# Notebook: a nanobody against the edge strands of a TonB-dependent receptor domain

## The starting design and how it sits

The target is a TonB-dependent receptor from Bacteroidia, possibly only one domain of it. Such receptors sit in the bacterial outer membrane and import nutrients. The binder is a nanobody (VHH). Numbering runs sequentially along each chain as shown.

Target sequence: MRTFLIATIAMMLTISASATEKEKNTTVSESESSSVMVISGTITDSLTGEPLAGVEVQIEGAGVKSYTNFDGNFTFKDLTPGEYKLVTSYISYDKATEPLILNERETKVKIELENSK

Starting binder sequence: QVQLQESGGGLVQAGGSLRLSCAASGRTSSIYSMGWFRQAPGKEREFVATVSLRGGSTVYADFVKGRFTLSRDNAKNMVYLQMNSLKPEDTAVYYCGAQDLRILITDLSSIKYWGQGTQVTVSS

Predicted structure:
């Protein structure tokens, strides 16, 4: 039922850009810039569920970083579709590094950090 | 090598309730999260809800608005989607999805394992 996937049959010849399915429709089907993607999320303690403020969040591959607010929230705007790594750093917590595939205009994440022992 | 099996779909009148179940089998120790996605006729598959099998954190799509509740039973490798106050717009095939990344994420491209789907039909 993924109508976009049916177009991929012809897109198999698009050897270079098969990283994103949306490129099968690239020319004008996306009148807005394809660079407008948002990822937002929340970081919590894995045991207590409490939001963690001041966590450094870095999107490797995009060269940007941010810090969580007092509700544990963060946001990155103006990302392009692609593969990245989401890296979190917080004192007394294990560092979290996870691959991240952005393919939708808005993506929500939630990260549960484990306290270091 | 994880297999997901959905159950609990069916026909229900608007305002009614259904409870979907997803059972995971195989190498289930590698799964970080399990969740639900849906695909209505003529539409793309969309995120509904996901839960961490480790910490129990949940993420819900905005359209859920408290009508659906996702729960888990780690001992049985099961997740359940309690769907209340169902609307005709909720008519779709509901798919269970699982991933091994340590992030709850709403993007379908991060889902590694899919079930075969269960039909939910809400009549007016």
């Amino acid at each position: 039922m993924r109508t976009f996937l049916i177009a991929t049959i012809a897109m198999m010849l698009t050897i270079s850009a098969s990283a994103t399915e949306k490129e099968k429709n690239t020319t004008v089907s996306e009148s807005e810039s394809s660079s407008v993607m948002v990822i937002s999320g929340t970081i919590t303690d894995s045991l207590t569920g409490e939001p963690l403020a001041g966590v450094e969040v870095q999107i490797e591959g995009a060269g940007v970083k941010s810090y969580t607010n007092f509700d544990g929230n963060f946001t990155f705007k103006d990302l392009t579709p692609g593969e990245y790594k989401l890296v979190t750093s917080y004192i007394s917590y294990d560092k979290a590094t996870e691959p991240l595939i952005l393919n939708e205009r808005e993506t929500k994440v939630k990260i549960e950090l484990e306290n270091s022992k | 090598q994880v297999q997901l099996q959905e159950s609990g779909g069916g026909l229900v009148q608007a305002g009614g309730s259904l409870r979907l179940s997803c059972a995971a089998s195989g190498r289930t120790s590698s799964i970080y999260s399990m969740g639900w996605f849906r695909q209505a006729p003529g539409k793309e598959r969309e995120f509904v809800a996901t839960v961490s099998l480790r910490g129990g954190s949940t993420v819900y799509a905005d359209f859920v608005k408290g009508r659906f509740t996702l729960s888990r039973d780690n001992a049985k490798n099961m997740v359940y989607l309690q769907m209340n106050s169902l609307k005709p717009e909720d008519t779709a095939v509901y798919y269970c999805g699982a991933q091994d990344l340590r992030i709850l994420i709403t993007d379908l491209s991060s889902i590694k394992y899919w079930g075969q789907g269960t039909q939910v039909t809400v009549s007016s």

The structures here are modelled, and whether a substitution helps or hurts binding is likewise a computed judgment, drawn from how a structure prediction model rated the interface; nothing was measured.

In the starting model, the binder's CDR3 lay along the target strand running from Glu106 to Glu112. Backbone hydrogen bonds joined binder Leu104 to target Lys110 and binder Thr106 to target Lys108. Binder Ile103 rested against target Glu98 and Ile111, and Ile105 against Thr107 and Val109. Further along CDR3, Asp107 and Ser109 reached the target's Asn103 loop.

CDR2 covered the other end of the strand. Binder Ser52, Gly55, Gly56 and Ser57 all hydrogen-bonded to target Glu112, as did Tyr32 from CDR1. Binder Arg54 formed a salt bridge with target Glu114, and Asp62 formed one with Lys108. This starting design was the first template.

## CDR2 at Glu112 and the far end of CDR3

Trial 1 made the substitution Ser52 to Arg in CDR2. It was computed to be strongly unfavorable, and the template stayed as it was. Ser52 had hydrogen-bonded to target Glu112; the model found no dependable position for the arginine. Opposite charge alone might have suggested a good match with Glu112, so the much greater size of arginine is a likelier clue to the result.

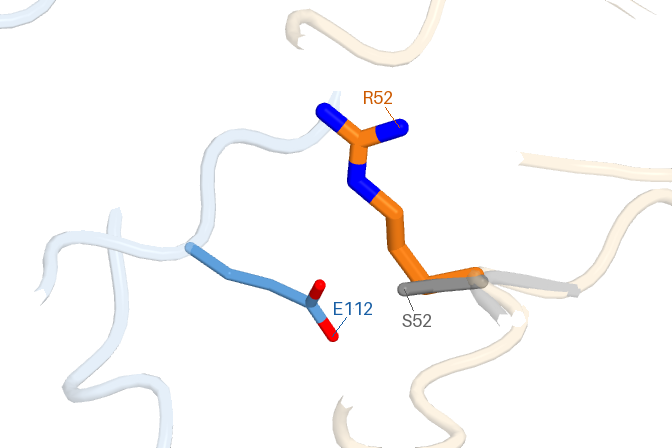
Ser52 to Arg, with the variant laid onto the earlier design's pose, near target Glu112; the old side chain is gray, the new one orange and the target's residues blue. Here and below, any dashes link polar atoms that lie close in one sampled model; the text counts only contacts that most of the models share.

Trial 2 turned to the far end of CDR3, with Ser109 to Arg. The change was computed to be strongly unfavorable, so the template was kept. Ser109 had touched target Ile101 and hydrogen-bonded to Asn103. The arginine had no reliable placement, and loss of that small polar contact probably contributed.

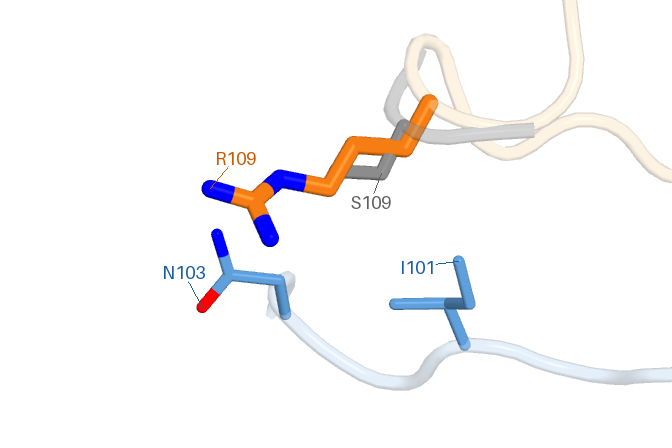
Ser109 to Arg, near target Ile101 and Asn103.

## CDR2 and CDR3 changed together

Trial 3 paired Arg54 to Asn in CDR2 with Ile103 to Gln in CDR3. Together they were computed to be strongly unfavorable, and the template did not change. Arg54 had paired with target Glu114, and Ile103 had rested on Glu98 and Ile111. Neither new side chain was placed with confidence. Asparagine lacks arginine's charge and glutamine is more polar than isoleucine, so either loss could matter; the trial cannot divide the blame.

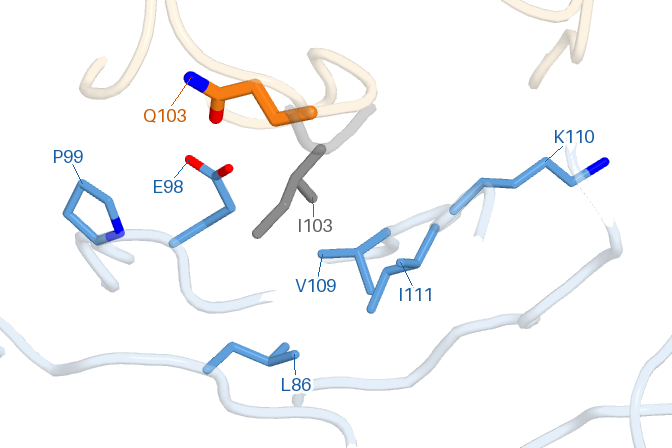
Ile103 to Gln, with the variant laid onto the earlier design's pose, near target Leu86, Glu98, Pro99, Val109, Lys110 and Ile111.

Trial 4 combined two CDR3 substitutions, Arg102 to Phe and Asp107 to Ser. The pair was computed to be strongly unfavorable, leaving the template in place. Arg102 had lain against target Glu98 and hydrogen-bonded to it through its backbone. Asp107 had hydrogen-bonded through its side chain to the backbone of Asn103 and Glu104, despite sitting near Glu104's like charge. The model could not settle either replacement, and the two effects remained entangled.

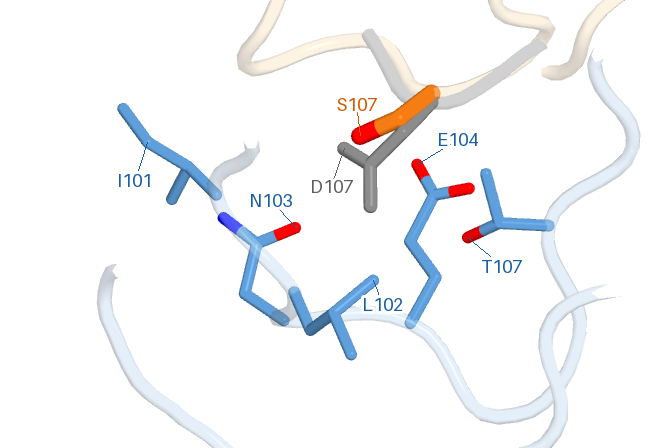
Asp107 to Ser, near target Ile101, Leu102, Asn103, Glu104 and Thr107.

Trial 5 joined Val59 to Trp in CDR2 with Ile103 to Phe in CDR3. This was computed to be unfavorable, though less severely than the trials before it, and the template held. Both larger side chains gained neighbors: Trp59 touched target Lys108, Val109 and Lys110, while Phe103 touched Glu98, Val109 and Ile111. Yet binder Asp62 lost its salt bridge with Lys108, and Thr106 lost its hydrogen bonds to the same residue. The added bulk may have disturbed this pairing, but which aromatic was responsible is unknown.

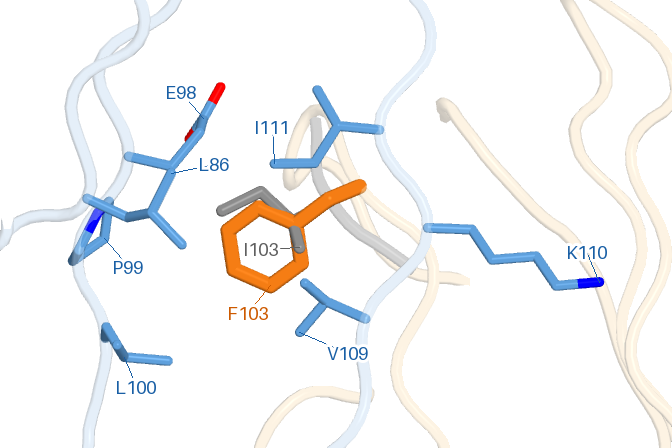
Ile103 to Phe, near target Leu86, Glu98, Pro99, Leu100, Val109, Lys110 and Ile111.

## The CDR3 strand beside Lys108

Trial 6 made the substitution Thr106 to Ser. It was computed to be favorable, and the variant became the new template. Ser106 kept both the backbone pairing with target Lys108 and the side-chain hydrogen bond to that residue's backbone, giving up only the threonine's packing. Nearby, binder Val59 and Tyr60 gained contacts with Lys108, although Asp107 lost contacts with Glu104. The smaller side chain may have allowed a closer fit around Lys108.

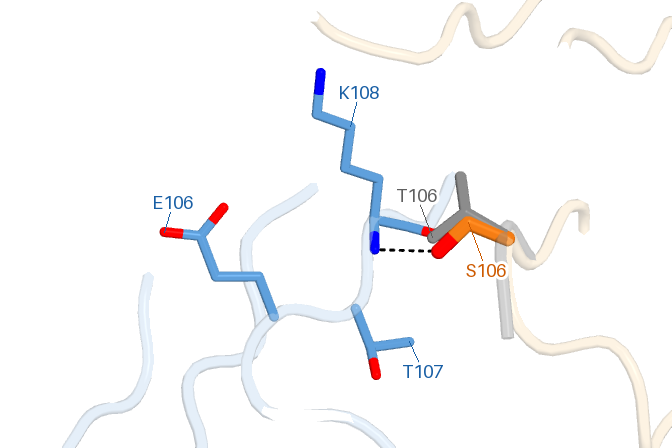
Thr106 to Ser, near target Glu106, Thr107 and Lys108.

Trial 7 returned to position 109 with Ser109 to Gly. The result was computed to be strongly unfavorable, and the template from trial 6 stood. The serine's hydrogen bond to target Asn103 vanished, and the glycine made no steady contact. Glycine has no side chain with which to replace that bond, which is a reasonable explanation for the loss.

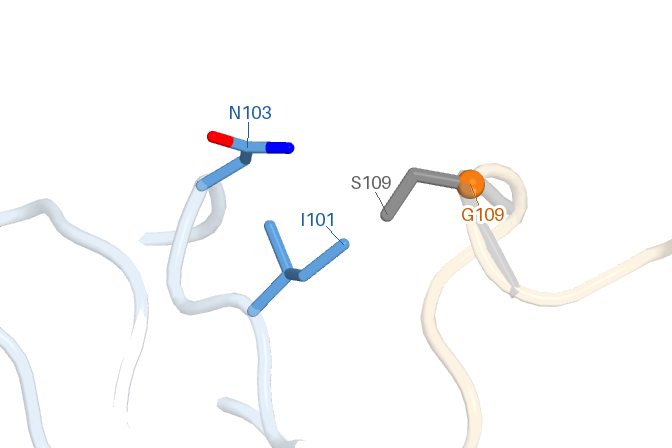
Ser109 to Gly, near target Ile101 and Asn103.

Trial 8 tested Ile103 to Ser by itself. It was computed to be strongly unfavorable, so the template was unchanged. In this template, Ile103 touched target Glu98, Val109 and Ile111, whereas the serine had no dependable placement. A small polar side chain offers much less to the greasy Val109 and Ile111, probably a real handicap here.

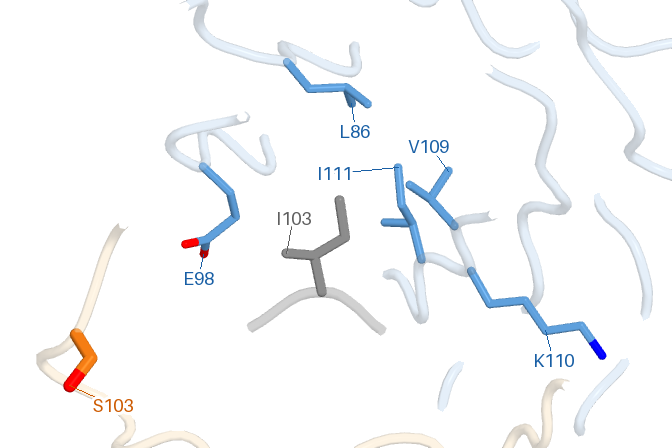
Ile103 to Ser, with the variant laid onto the earlier design's pose, near target Leu86, Glu98, Val109, Lys110 and Ile111.

Trial 9 placed two large residues at once, Ser52 to Arg and Ile103 to Trp. The combination was computed to be strongly unfavorable, and the template remained. Ser52's hydrogen bond to target Glu112 and Ile103's contacts with Glu98, Val109 and Ile111 were replaced by side chains the model could not position reliably. Since Ser52 to Arg alone had fared just as badly on the starting design, this trial says little about tryptophan itself.

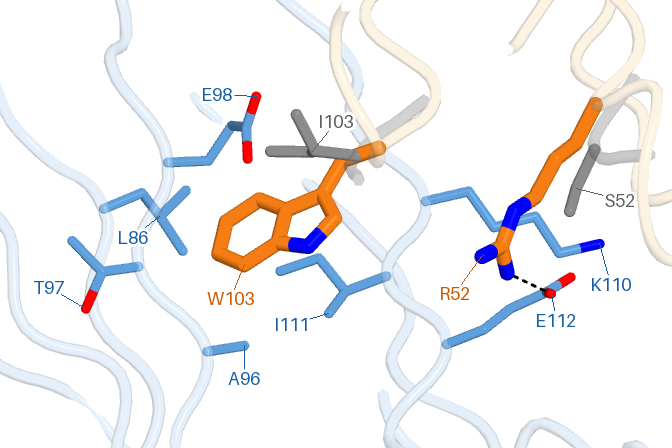
Ile103 to Trp and Ser52 to Arg, near target Leu86, Ala96, Thr97, Glu98, Lys110, Ile111 and Glu112.

## CDR3 between Pro99 and Val109

Trial 10 combined Leu101 to Ile with Ile105 to Thr. Together they were computed to be favorable, and the double variant became the template. Ile101 still rested on target Pro99. Thr105, smaller and more polar than isoleucine, had only slight contact with Thr107, Lys108 and Val109. Binder Arg102 regained contact with Glu98, but the contacts do not fully explain the gain, nor do they show which substitution earned it.

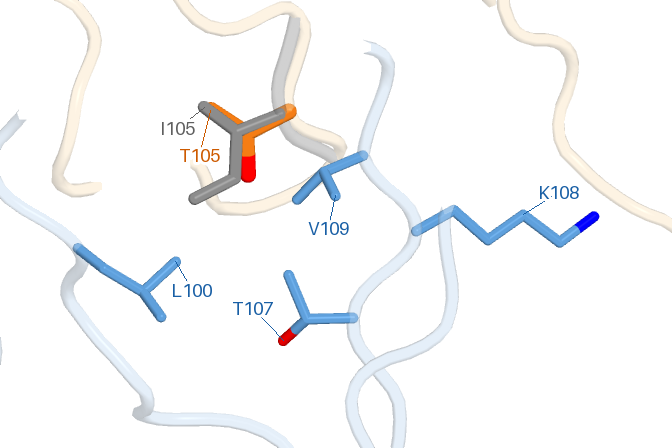
Ile105 to Thr, near target Leu100, Thr107, Lys108 and Val109.

## CDR2 around Glu112, and Asp107

Trial 11 paired Ser52 to Asn with Gly55 to Ser. The pair was computed to be unfavorable, and the template was retained. Both new side chains hydrogen-bonded to target Glu112, but the bonds from binder Tyr32 and from the backbones of Gly56 and Ser57 disappeared. The new bonds apparently did not make up for those lost, with neither substitution singled out.

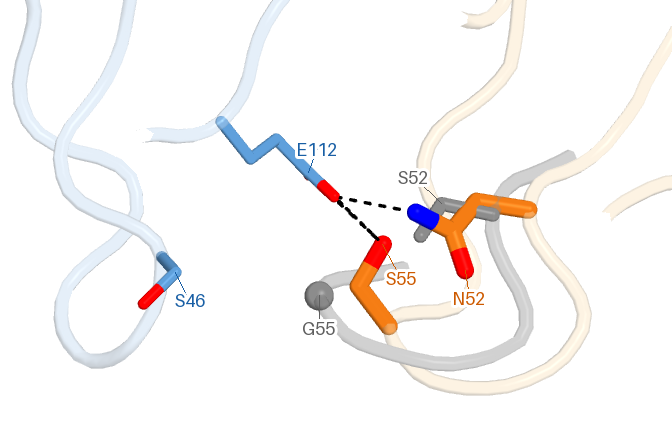
Gly55 to Ser and Ser52 to Asn, near target Ser46 and Glu112.

Trial 12 tested Asp107 to Ser alone. It was computed to be nearly neutral, so the template was not replaced. Asp107 had touched target Ile101 and sat near the like charge of Glu104; Ser107 made only light contact there. Removing a negative charge beside Glu104 may have offset the weaker contact.

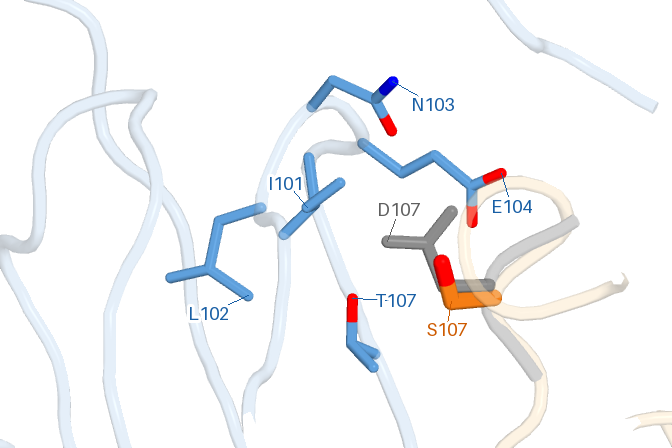
Asp107 to Ser, near target Ile101, Leu102, Asn103, Glu104 and Thr107.

## The end of CDR3 at Ile101

Trial 13 made the substitution Ser110 to Asn. It was computed to be favorable and supplied the new template. Ser110 had made no steady contact with the target. Asn110 touched Ile101 and hydrogen-bonded through its side chain to that residue's backbone. Asparagine's longer polar side chain plausibly accounts for the new contact. Binder Asp107 also regained a hydrogen bond to the backbone of Glu104.

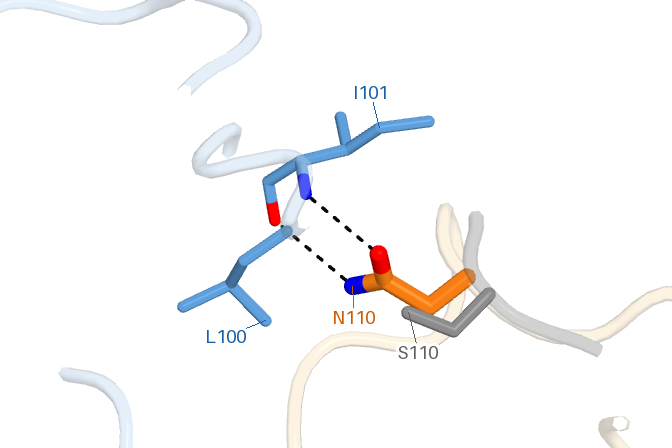
Ser110 to Asn, near target Leu100 and Ile101.

## CDR2 at Glu112 once more

Trial 14 combined Ser52 to Arg with Gly55 to Ser. The outcome was computed to be strongly unfavorable, and the template stayed put. This time Arg52 was placed, forming a salt bridge with target Glu112, and Ser55 hydrogen-bonded to the same residue. Bonds to Glu112 from binder Tyr32 and Gly56 were lost. An attractive charge pair was evidently not enough to rescue the computed result.

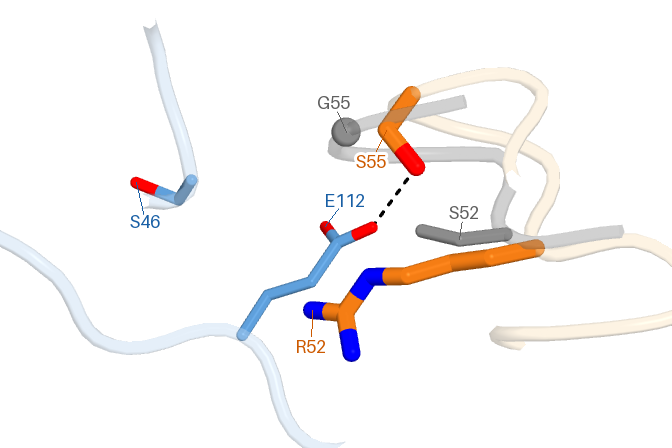
Ser52 to Arg and Gly55 to Ser, near target Ser46 and Glu112.

Trial 15 made Gly55 to Ser alone. It was computed to be about neutral, and the template carried on. Ser55 made a side-chain hydrogen bond to target Glu112 in place of the glycine's backbone bond. Binder Ser57 gained a bond to Lys110, while backbone bonds from Gly56 and Ser57 to Glu112 were lost. These gains and losses may roughly cancel.

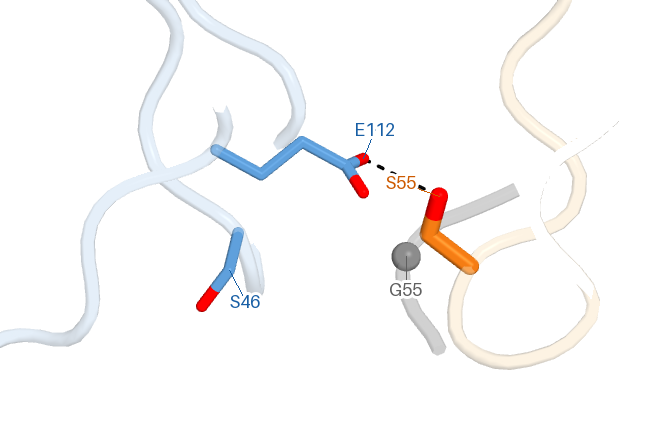
Gly55 to Ser, near target Ser46 and Glu112.

Trial 16 made Ser52 to Arg alone on the current template. It was computed to be strongly unfavorable, with no change of template. Arg52 touched target Glu112 but formed no salt bridge. Hydrogen bonds to Glu112 from Tyr32 and Gly55 were lost, as was Arg54's salt bridge with Glu114. The bulky arginine probably came at the expense of this established polar network.

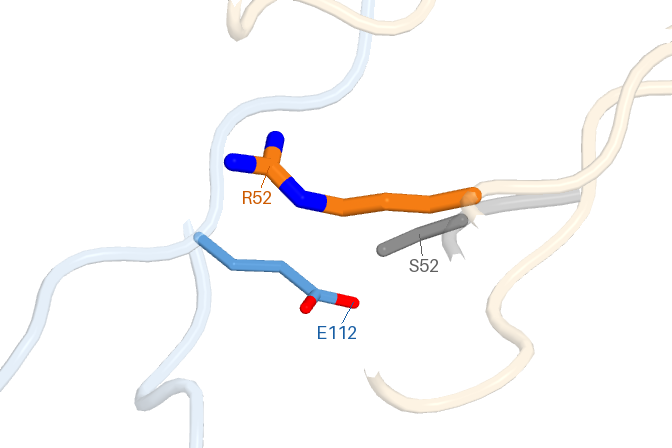
Ser52 to Arg, near target Glu112.

## Ser109 and Asn110 at the CDR3 end

Trial 17 made the substitution Ser109 to Phe. It was computed to be unfavorable, and the template was kept. Phe109 touched both target Ile101 and Asn103, but the serine's hydrogen bond to Asn103 was gone. Phenylalanine's side chain cannot supply such a bond, a likely part of the cost.

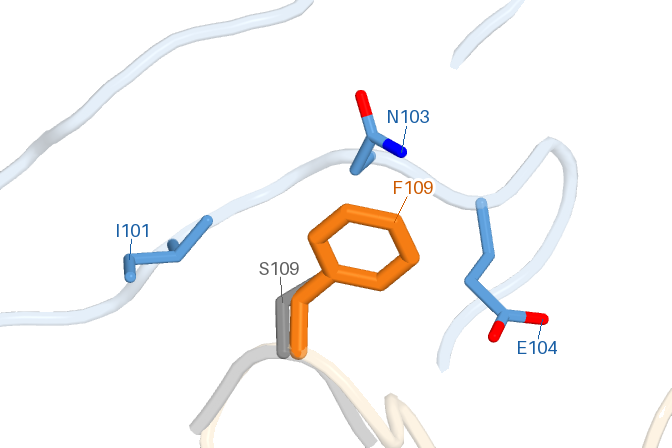
Ser109 to Phe, near target Ile101, Asn103 and Glu104.

Trial 18 made Asn110 to Arg. This was computed to be strongly unfavorable, so the template from trial 13 remained. Arg110 still touched target Ile101 but lost asparagine's hydrogen bond to its backbone. Contacts from binder Ser57, Val59 and Tyr60 to the Lys108 and Lys110 region also disappeared. The lost bond offers a partial explanation; the more distant changes are not explained by the contacts.

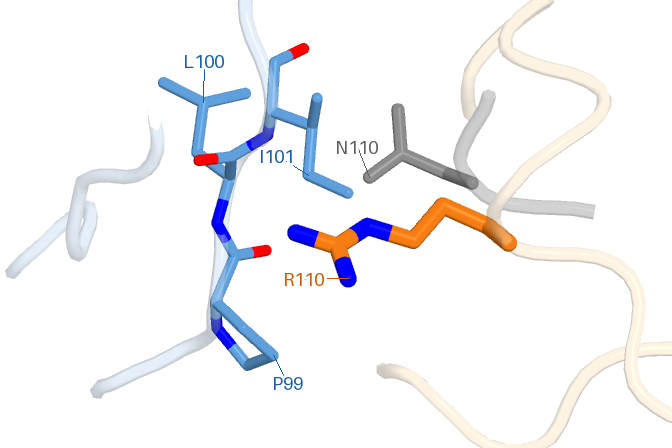
Asn110 to Arg, near target Pro99, Leu100 and Ile101.

## The overall best design

The best design was the one from trial 13. It carried Leu101 to Ile, Ile105 to Thr, Thr106 to Ser and Ser110 to Asn, and taken together these were computed to be strongly favorable relative to the start.

Final binder sequence: QVQLQESGGGLVQAGGSLRLSCAASGRTSSIYSMGWFRQAPGKEREFVATVSLRGGSTVYADFVKGRFTLSRDNAKNMVYLQMNSLKPEDTAVYYCGAQDIRILTSDLSNIKYWGQGTQVTVSS

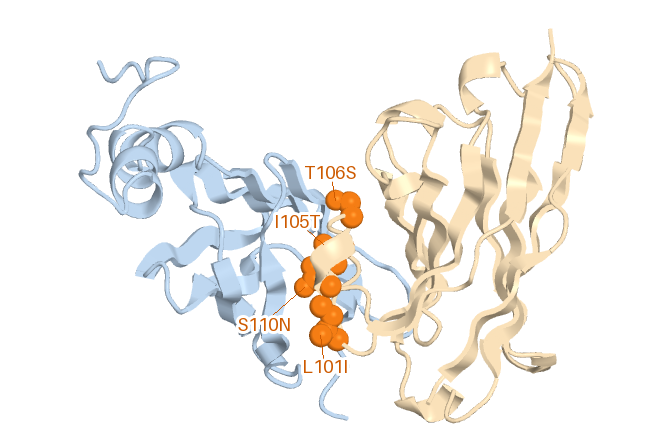
The whole final complex, with the target pale blue, the binder pale orange and the side chains that differ from the start shown as orange spheres.

## What this target wants from a binder

The predictions favor a CDR3 that pairs with the target strand at Lys108 and Lys110. At position 106, a small hydroxyl side chain suits this pairing, with serine preferred over threonine. Position 103 favors isoleucine, which reaches the greasy surface around Val109 and Ile111. Serine there was strongly unfavorable by itself; glutamine, phenylalanine and tryptophan appeared only in unfavorable pairs, so their own effects remain uncertain.

At the CDR3 end, the predictions favor serine at 109, where it can hydrogen-bond to Asn103. Arginine, glycine and phenylalanine all lost that bond and fared worse. Position 110 favors asparagine, which bonds to the backbone of Ile101, over serine or arginine. Isoleucine at 101 and threonine at 105 are favored as a pair, without separate credit. Position 107 tolerated either aspartate or serine when tested alone.

In CDR2, the predictions favor a compact, polar surface around Glu112. Serine at 52 is the safest choice: arginine was strongly unfavorable in every trial, even when it formed a salt bridge. Asparagine there was tried only alongside Gly55 to Ser, which was about neutral alone on a later template, so suspicion of asparagine is tentative. Arg54 is worth keeping for its pairing with Glu114, although its replacement was never isolated.

The broader caution is to avoid judging a substitution by one attractive new contact. Opposite charge or extra bulk did not ensure a better computed result, especially when existing hydrogen bonds were lost.